Designing an antibody Fv against a Tistrella L7/L12 domain

The target is the ribosomal protein L7/L12 C-terminal domain from Tistrella.

Target sequence: MPMIPHHDATTRGLICPTCGWSVVSTALPAVLTDDRPWRLFAAGFPTTDRDRLKALAEVRGSNLVEAAKLVRAMGTGPDTLVFEGRASELVQRMARLRAAGITVATDPGFPHDTPAALAAARRVRVAL

The site combines a helical stretch (E66, K69, R72, A73), loop residues (M74, G75, P78) and a strand surface that includes R39, F41, T80 and the acidic pair D79 and D107.

Starting Fv: VH: DVQLQESGPSLVKPSQTLSLTCSVTGDSLYSNQWSWIRKFPGNRLEYMGFVQYRGSKYYNPSLKSRISITRDTSKNQYYLDLNSVTTEDTATYYCANLAKGYWGQGTLVTVSA VL: DIVLTQSPATLSVTPGNSVSLSCRASQSISDELHWYQQKSHESPRLLIKYATELESGIPSRFSGSGSGTDFTLSINSVETEDFGMYFCQQSDSEPYTFGGGTKLEIK

Co-folded model of the target and the binder:
């Protein structure tokens, strides 16, 4: 019994017209399936730098007052934990902090630190 | 549920090194500062220093380079070494994460000949 | 080092009455003042952080006030479980420092 092509708005694959069994081919980028708790660390900056403070507050989901409290405890190296979460969340937050000029690090090393992984993570948010 | 537990000797002779271990369960050492604090007879508390997950450290200058705080992330432990102890180092030693309000139960260390 | 001076050293109170404990810093520490309770043979327990923020799980009869150099811990209607030592701690400047403590005891 030959498999025949099938697709709808979200899937492509082959279907057996007799038994209804199907094969769906979805190749998700690794950044979208890596659900390990990754950790993002940041270096301090002057609390008078409002652009950096806004970026930190956004990444943490906090207000500016709470972000400033954290910054006062930060050292000059990227040693303060600022976010923990899945890879697709971390790659976007890392990009946001870097765009504001904040020095960041991951530990262990983050394998999805690529333009392609960032682009993939952003598409899922928009498409939803 | 986070627990901090101090372990090590309860008696140390003068001039020796006091070495303590803090074992952390229910959380990883990724949080900001992992501290050692001691309480002297008479209820006086002294902040000794901290270590962070990525290796950053702070030591109270009052300990004059006698102190070393290290960590082993694979064991989820961090350590205190206090060199050249005297009877004035007799205290209850606590490991703590002050930002999260976590404290160990404390261990009394007596420095005596 | 920033010196925290707690007063009184001992405070005797009948259960049901209200009390205030004082902590004074040797220089401004803005809101970076935290309050701990320590009962005999127990670890310190965080009550109030950043001068006024009640820690989760702490009874609402505890409250904190002040900023800069003068801080107060208030206990409305003291209960028998509240007796013990109370410490303030500052996180404005390293080394972090603790006050000398106030012993709250039954009158």
């Amino acid at each position: 019994m030959p498999m025949i092509p099938h697709h709808d708005a979200t899937t492509r694959g082959l279907i057996c017209p007799t038994c209804g069994w199907s094969v769906v081919s979805t190749a998700l980028p690794a950044v979208l399936t890596d659900d390990r708790p990754w950790r993002l660390f940041a270096a301090g900056f002057p609390t008078t730098d409002r652009d950096r403070l806004k970026a930190l507050a956004e990444v943490r989901g906090s207000n500016l007052v709470e972000a400033a409290k954290l910054v006062r405890a930060m050292g000059t190296g990227p040693d303060t934990l600022v976010f923990e979460g899945r890879a697709s969340e971390l790659v976007q937050r890392m990009a946001r902090l870097r765009a504001a000029g904040i020095t960041v690090a991951t530990d262990p090393g983050f394998p999805h630190d690529t333009p392609a992984a960032l682009a993939a993570a952003r598409r899922v948010r928009v498409a939803l | 549920d986070v627990q901090l537990q101090e372990s090590g000797p309860s008696l140390v002779k003068p001039s020796q090194t006091l070495s303590l271990t803090c074992s952390v369960t229910g959380d990883s050492l990724y949080s900001n500062q992992w501290s050692w604090i001691r309480k002297f007879p008479g209820n006086r508390l002294e902040y000794m220093g901290f270590v962070q997950y990525r290796g950053s450290k702070y030591y109270n200058p009052s300990l004059k380079s006698r102190i070393s705080i290290t960590r082993d992330t694979s064991k989820n432990q961090y350590y205190l070494d206090l060199n050249s102890v005297t009877t004035e180092d007799t205290a209850t030693y606590y490991c703590a994460n002050l930002a999260k309000g976590y404290w160990g139960q404390g261990t009394l260390v007596t420095v005596s000949a | 080092d920033i010196v925290l001076t707690q007063s009184p050293a001992t405070l005797s109170v009948t259960p049901g009455n209200s009390v205030s404990l004082s902590c004074r810093a040797s220089q401004s520490i803005s809101d970076e003042l935290h309050w701990y309770q320590q009962k005999s043979h127990e670890s310190p327990r965080l009550l109030i952080k950043y001068a006024t923020e009640l820690e989760s799980g702490i009874p609402s009869r505890f409250s904190g006030s002040g900023s800069g150099t003068d801080f107060t811990l208030s206990i409305n209607s003291v209960e028998t479980e509240d007796f013990g030592m109370y410490f303030c701690q500052q996180s404005d400047s390293e080394p972090y420092t603790f006050g000398g403590g106030t012993k709250l005891e039954i009158k």

Binder residues carry H: for the heavy chain or L: for the light chain, and target residues have no prefix. Numbering is sequential along each chain. All structures and binding outcomes here were computed rather than measured at the bench. Each design was made from, and compared with, the best design so far.

1. The edit H:Y53K put lysine in place of a CDR-H2 tyrosine that rested against F41 and D107. Predicted binding was far weaker, and the tyrosine stayed. No reliable pose emerged, but a flexible, charged chain was probably a poor substitute for a ring against F41, even with an aspartate nearby.

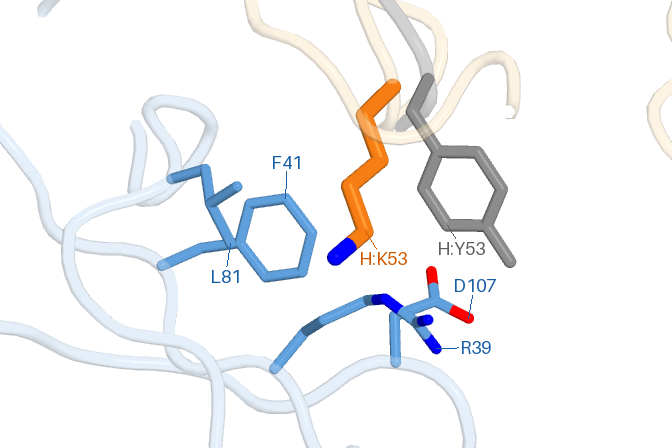
H:Y53K overlaid on the earlier pose, with the old side chain in gray, the new one in orange and target residues R39, F41, L81 and D107 in blue. Here and below, any dashes link polar atoms that lie close in one sampled model; the text follows the consensus of the predictions, so the two can differ.

2. H:Y53F removed only the hydroxyl from the same tyrosine beside F41 and D107. This design ranked about the same and was not adopted. Phenylalanine made the same contacts, suggesting that the ring did the work.

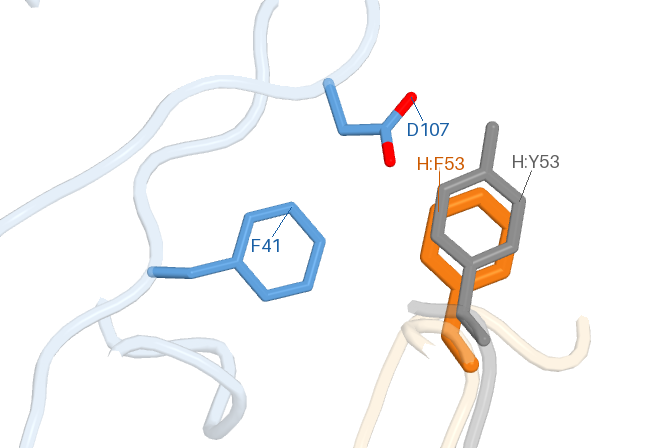
H:Y53F beside target residues F41 and D107.

3. This design combined H:N32Q, L:S30Y and L:E53K. H:N32 had grazed D79 and T80, L:S30 had no consistent partner, and L:E53 had formed a salt bridge with K69 while lying near the like-charged E66. The design ranked far worse and was dropped. Its pose was uncertain. The charge reversal may have cost more at K69 than it gained at E66, although the other edits could share the blame.

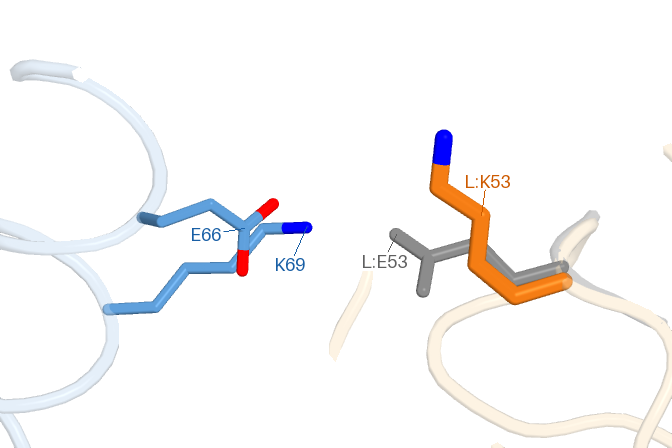
L:E53K overlaid on the earlier pose, near target residues E66 and K69.

4. H:R54H came with L:Y50W and L:E53G. H:R54 had lain against F41, formed salt bridges with D79 and D107, and hydrogen-bonded to the P78 backbone. In CDR-L2, L:Y50 had leaned on K69 and L:E53 had paired with its charge. The set was predicted to diminish binding sharply and was discarded. No dependable structure resulted, but a short, mostly neutral histidine and a glycine would be unlikely to preserve those salt bridges.

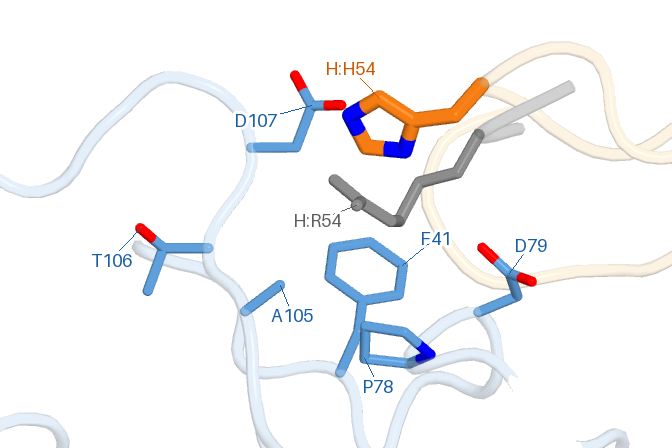
H:R54H overlaid on the earlier pose, with target residues F41, P78, D79 and D107.

5. H:Q52R replaced a CDR-H2 glutamine that only brushed D79 and T80. Predicted binding was far stronger, making this the best design so far. The arginine lay against D79 and hydrogen-bonded to the A73 backbone. H:N32 and H:Q33 also gained hydrogen bonds to that backbone, and L:E32 settled against R72. Arginine's reach and positive charge plausibly suited this spot between the helix and the acidic strand, helping neighbouring contacts form.

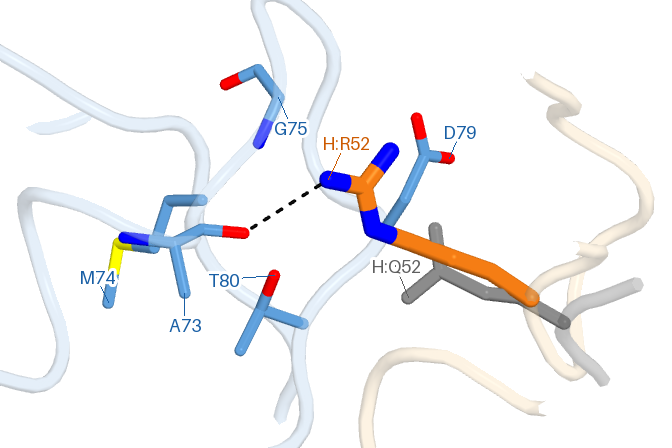
H:Q52R among target residues A73, M74, G75, D79 and T80.

6. H:N32G removed a CDR-H1 side chain at a position that now touched T80 and hydrogen-bonded to the A73 backbone. The design ranked better, and the edit was carried forward. Glycine made no lasting target contact, while H:R54 regained close packing against D79. The extra room or backbone freedom may have let the loops sit more comfortably, but the contacts do not fully explain the gain.

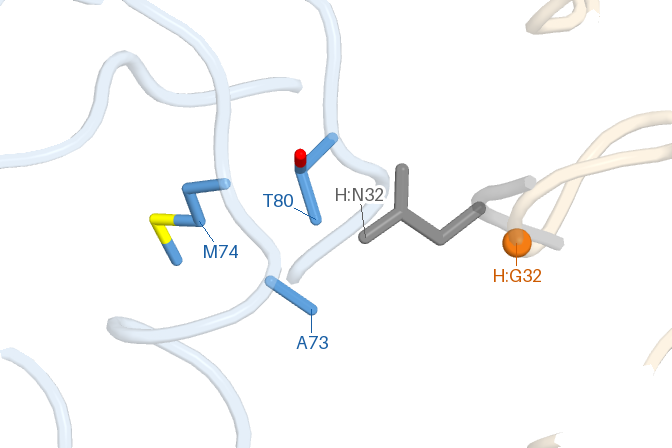
H:N32G near target residues A73, M74 and T80.

7. H:Q33K, H:Y53F and L:D31K were made together. H:Q33 had hydrogen-bonded to the A73 backbone, H:Y53 at this stage rested on F41, and L:D31 had formed a salt bridge with R72. The combination was predicted to boost binding, and all three edits were kept. H:K33 retained the hydrogen bond and added packing against A73, H:F53 touched both F41 and D107, and L:K31 had no stable partner. Closer heavy-chain packing may have outweighed the lost salt bridge, though no single edit can take the credit.

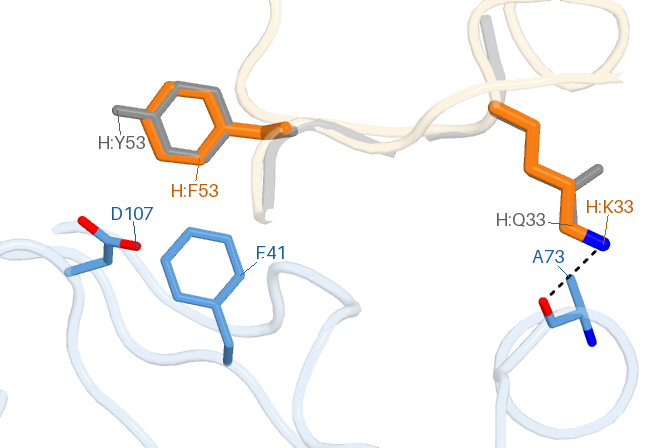
H:Y53F and H:Q33K with target residues F41, A73 and D107.

8. The next design carried H:R54K, H:S56K and L:D92A. H:R54 had engaged F41, P78, D79 and D107, H:S56 had sat against D79, and L:D92 had made no regular contact. Predicted binding was much weaker, so the set was dropped. The binding geometry could not be assigned with confidence. Lysine keeps the charge but lacks arginine's broad, flat hydrogen-bonding group, and a second lysine at H:56 may have crowded D79.

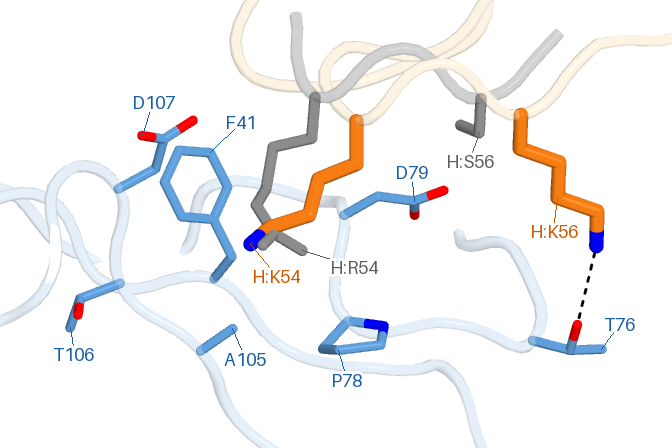
H:R54K and H:S56K with target residues F41, P78, D79 and D107.

9. H:R52L exchanged the arginine that touched D79 and bonded to the A73 backbone for leucine. The edit was expected to hurt binding, and arginine was retained. Leucine still reached D79, but the hydrogen bond disappeared, as did the contact between H:S56 and D79. Bulk alone therefore seemed insufficient here without a long side chain able to donate a hydrogen bond.

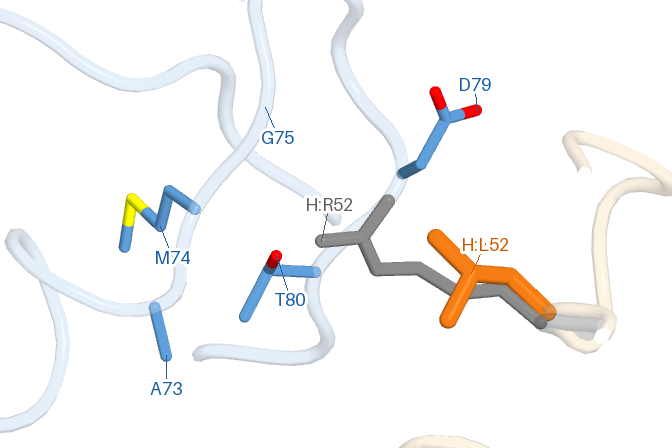
H:R52L among target residues A73, M74, G75, D79 and T80.

10. H:Y30K, H:R54L and L:E32D altered three parts of the interface. H:Y30 had packed against and hydrogen-bonded to R39, H:R54 had bridged D79 and D107, and L:E32 had formed a salt bridge with R72. This design ranked far worse and was set aside. With no trustworthy pose, the possible causes remained entangled: lysine could repel R39, leucine cannot pair with the aspartates, and the shorter acid might fall short of R72.

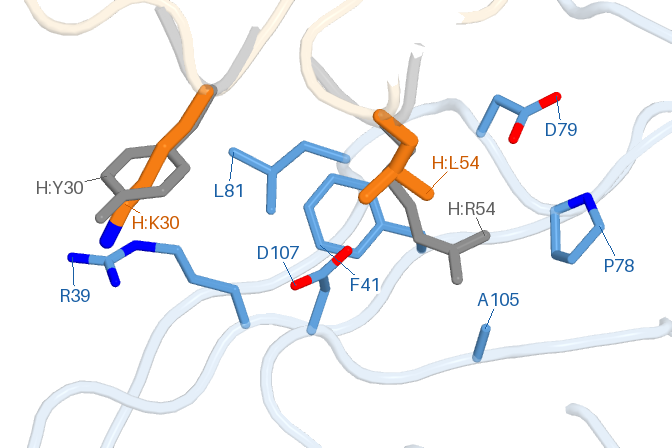
H:R54L and H:Y30K overlaid on the earlier pose, with target residues R39, F41, D79 and D107.

11. H:R54S was combined with L:E32V and L:Y50P. The old residues had held the acidic pair, R72 and K69, respectively. Together the edits were predicted to diminish binding greatly, and none was kept. The complex had no well-defined arrangement. Serine and valine presumably gave up salt bridges on both chains, while proline removed a ring from K69 and may have distorted CDR-L2.

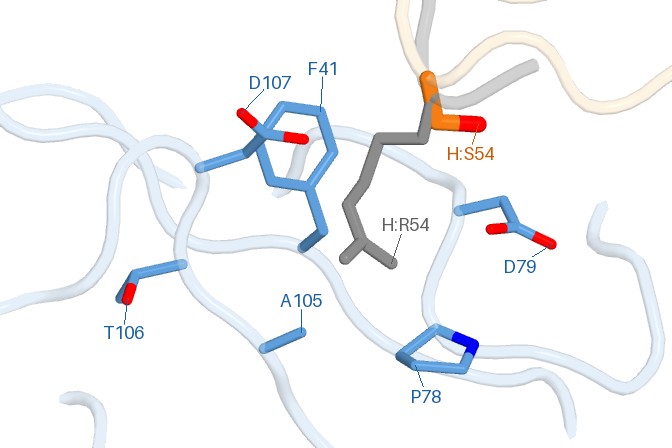
H:R54S overlaid on the earlier pose, with target residues F41, P78, D79 and D107.

12. H:F53Y restored the hydroxyl to the ring lying against F41 and D107. Predicted binding was essentially unchanged, so phenylalanine stayed. Tyrosine touched the same residues. This agreed with design 2 and suggested that the gain in design 7 came mainly from one or both of its other edits.

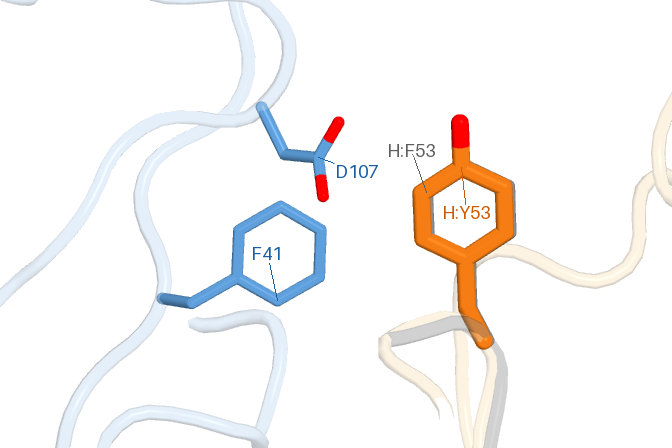
H:F53Y beside target residues F41 and D107.

13. This design introduced H:K33F, H:R54H and H:S56R. H:K33 had bonded to the A73 backbone, H:R54 had paired with both aspartates, and H:S56 had touched D79. It ranked much worse and was not carried forward. No convincing pose was found. Phenylalanine's side chain cannot donate a hydrogen bond, and an arginine at H:56 apparently could not stand in for the one at H:54, at least in this combination.

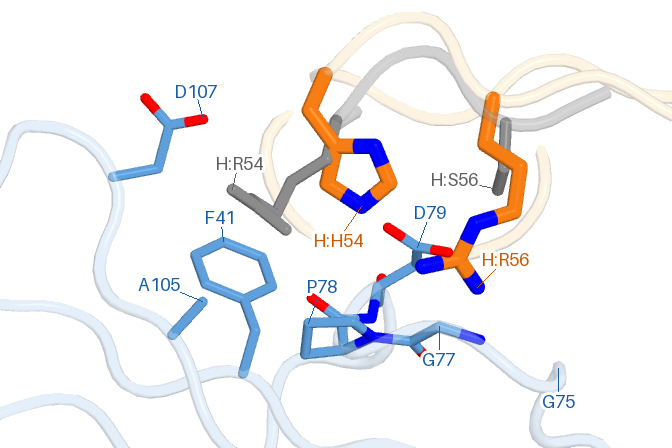
H:R54H and H:S56R overlaid on the earlier pose, with target residues F41, P78, D79 and D107.

14. H:F53R placed arginine where the ring had met F41 and D107. This was expected to hurt binding severely, and the ring was kept. The new contacts could not be read reliably. As with lysine in design 1, the chance of pairing with D107 seemed not to repay the loss of aromatic packing, and repulsion from neighbouring H:R54 may have contributed.

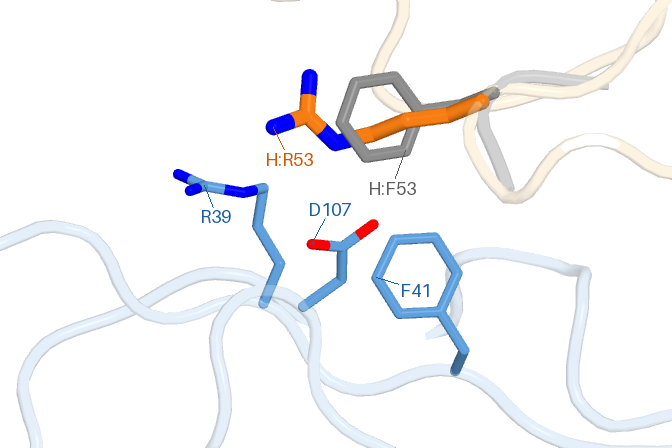
H:F53R near target residues R39, F41 and D107.

15. H:Y30F, H:R54S and L:D92N changed the tyrosine hydrogen-bonded to R39, the arginine spanning D79 and D107, and a CDR-L3 aspartate with no persistent contact. Predicted binding was far weaker, and the edits were discarded. The pose was again unresolved. Loss of the arginine's network was the likeliest cause, though the missing hydroxyl at H:30 could also have mattered.

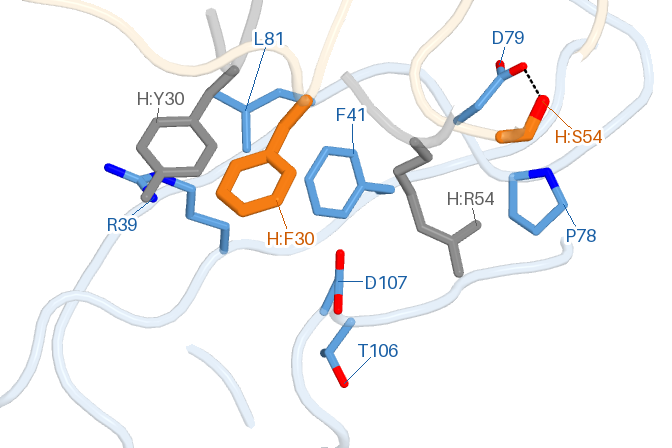
H:R54S and H:Y30F overlaid on the earlier pose, with target residues R39, F41, D79 and D107.

The best overall was design 7, which ranked far better than the start and had a confidently predicted interface. It carried H:N32G, H:Q33K, H:Q52R, H:Y53F and L:D31K.

Final Fv: VH: DVQLQESGPSLVKPSQTLSLTCSVTGDSLYSGKWSWIRKFPGNRLEYMGFVRFRGSKYYNPSLKSRISITRDTSKNQYYLDLNSVTTEDTATYYCANLAKGYWGQGTLVTVSA VL: DIVLTQSPATLSVTPGNSVSLSCRASQSISKELHWYQQKSHESPRLLIKYATELESGIPSRFSGSGSGTDFTLSINSVETEDFGMYFCQQSDSEPYTFGGGTKLEIK

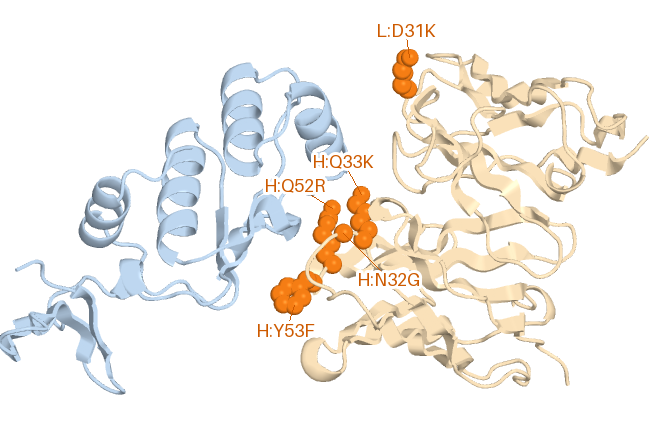
The whole final complex, with the target in pale blue, the binder in pale orange and side chains that differ from the start as orange spheres.

For this target, the predictions favor an interface centred on CDR-H2: arginine at H:52 to reach the A73 backbone, phenylalanine or tyrosine at H:53 against F41, and arginine at H:54 to span D79 and D107. Every design lacking H:R54 ranked far worse, although each also carried other edits. Nearby, they favor glycine over asparagine at H:32. The best design also had a hydrogen-bond donor at H:33, a small serine at H:56 and tyrosine at H:30 against R39.

On the light chain, the modelled interface paired L:E32 with R72 and placed L:Y50 and L:E53 at K69, though none was tested alone. The salt bridge from L:D31 appeared dispensable. The predictions argue against lysine or arginine at H:53, leucine at H:52, and assuming that any positive charge near the acidic pair will serve as well as a well-placed arginine.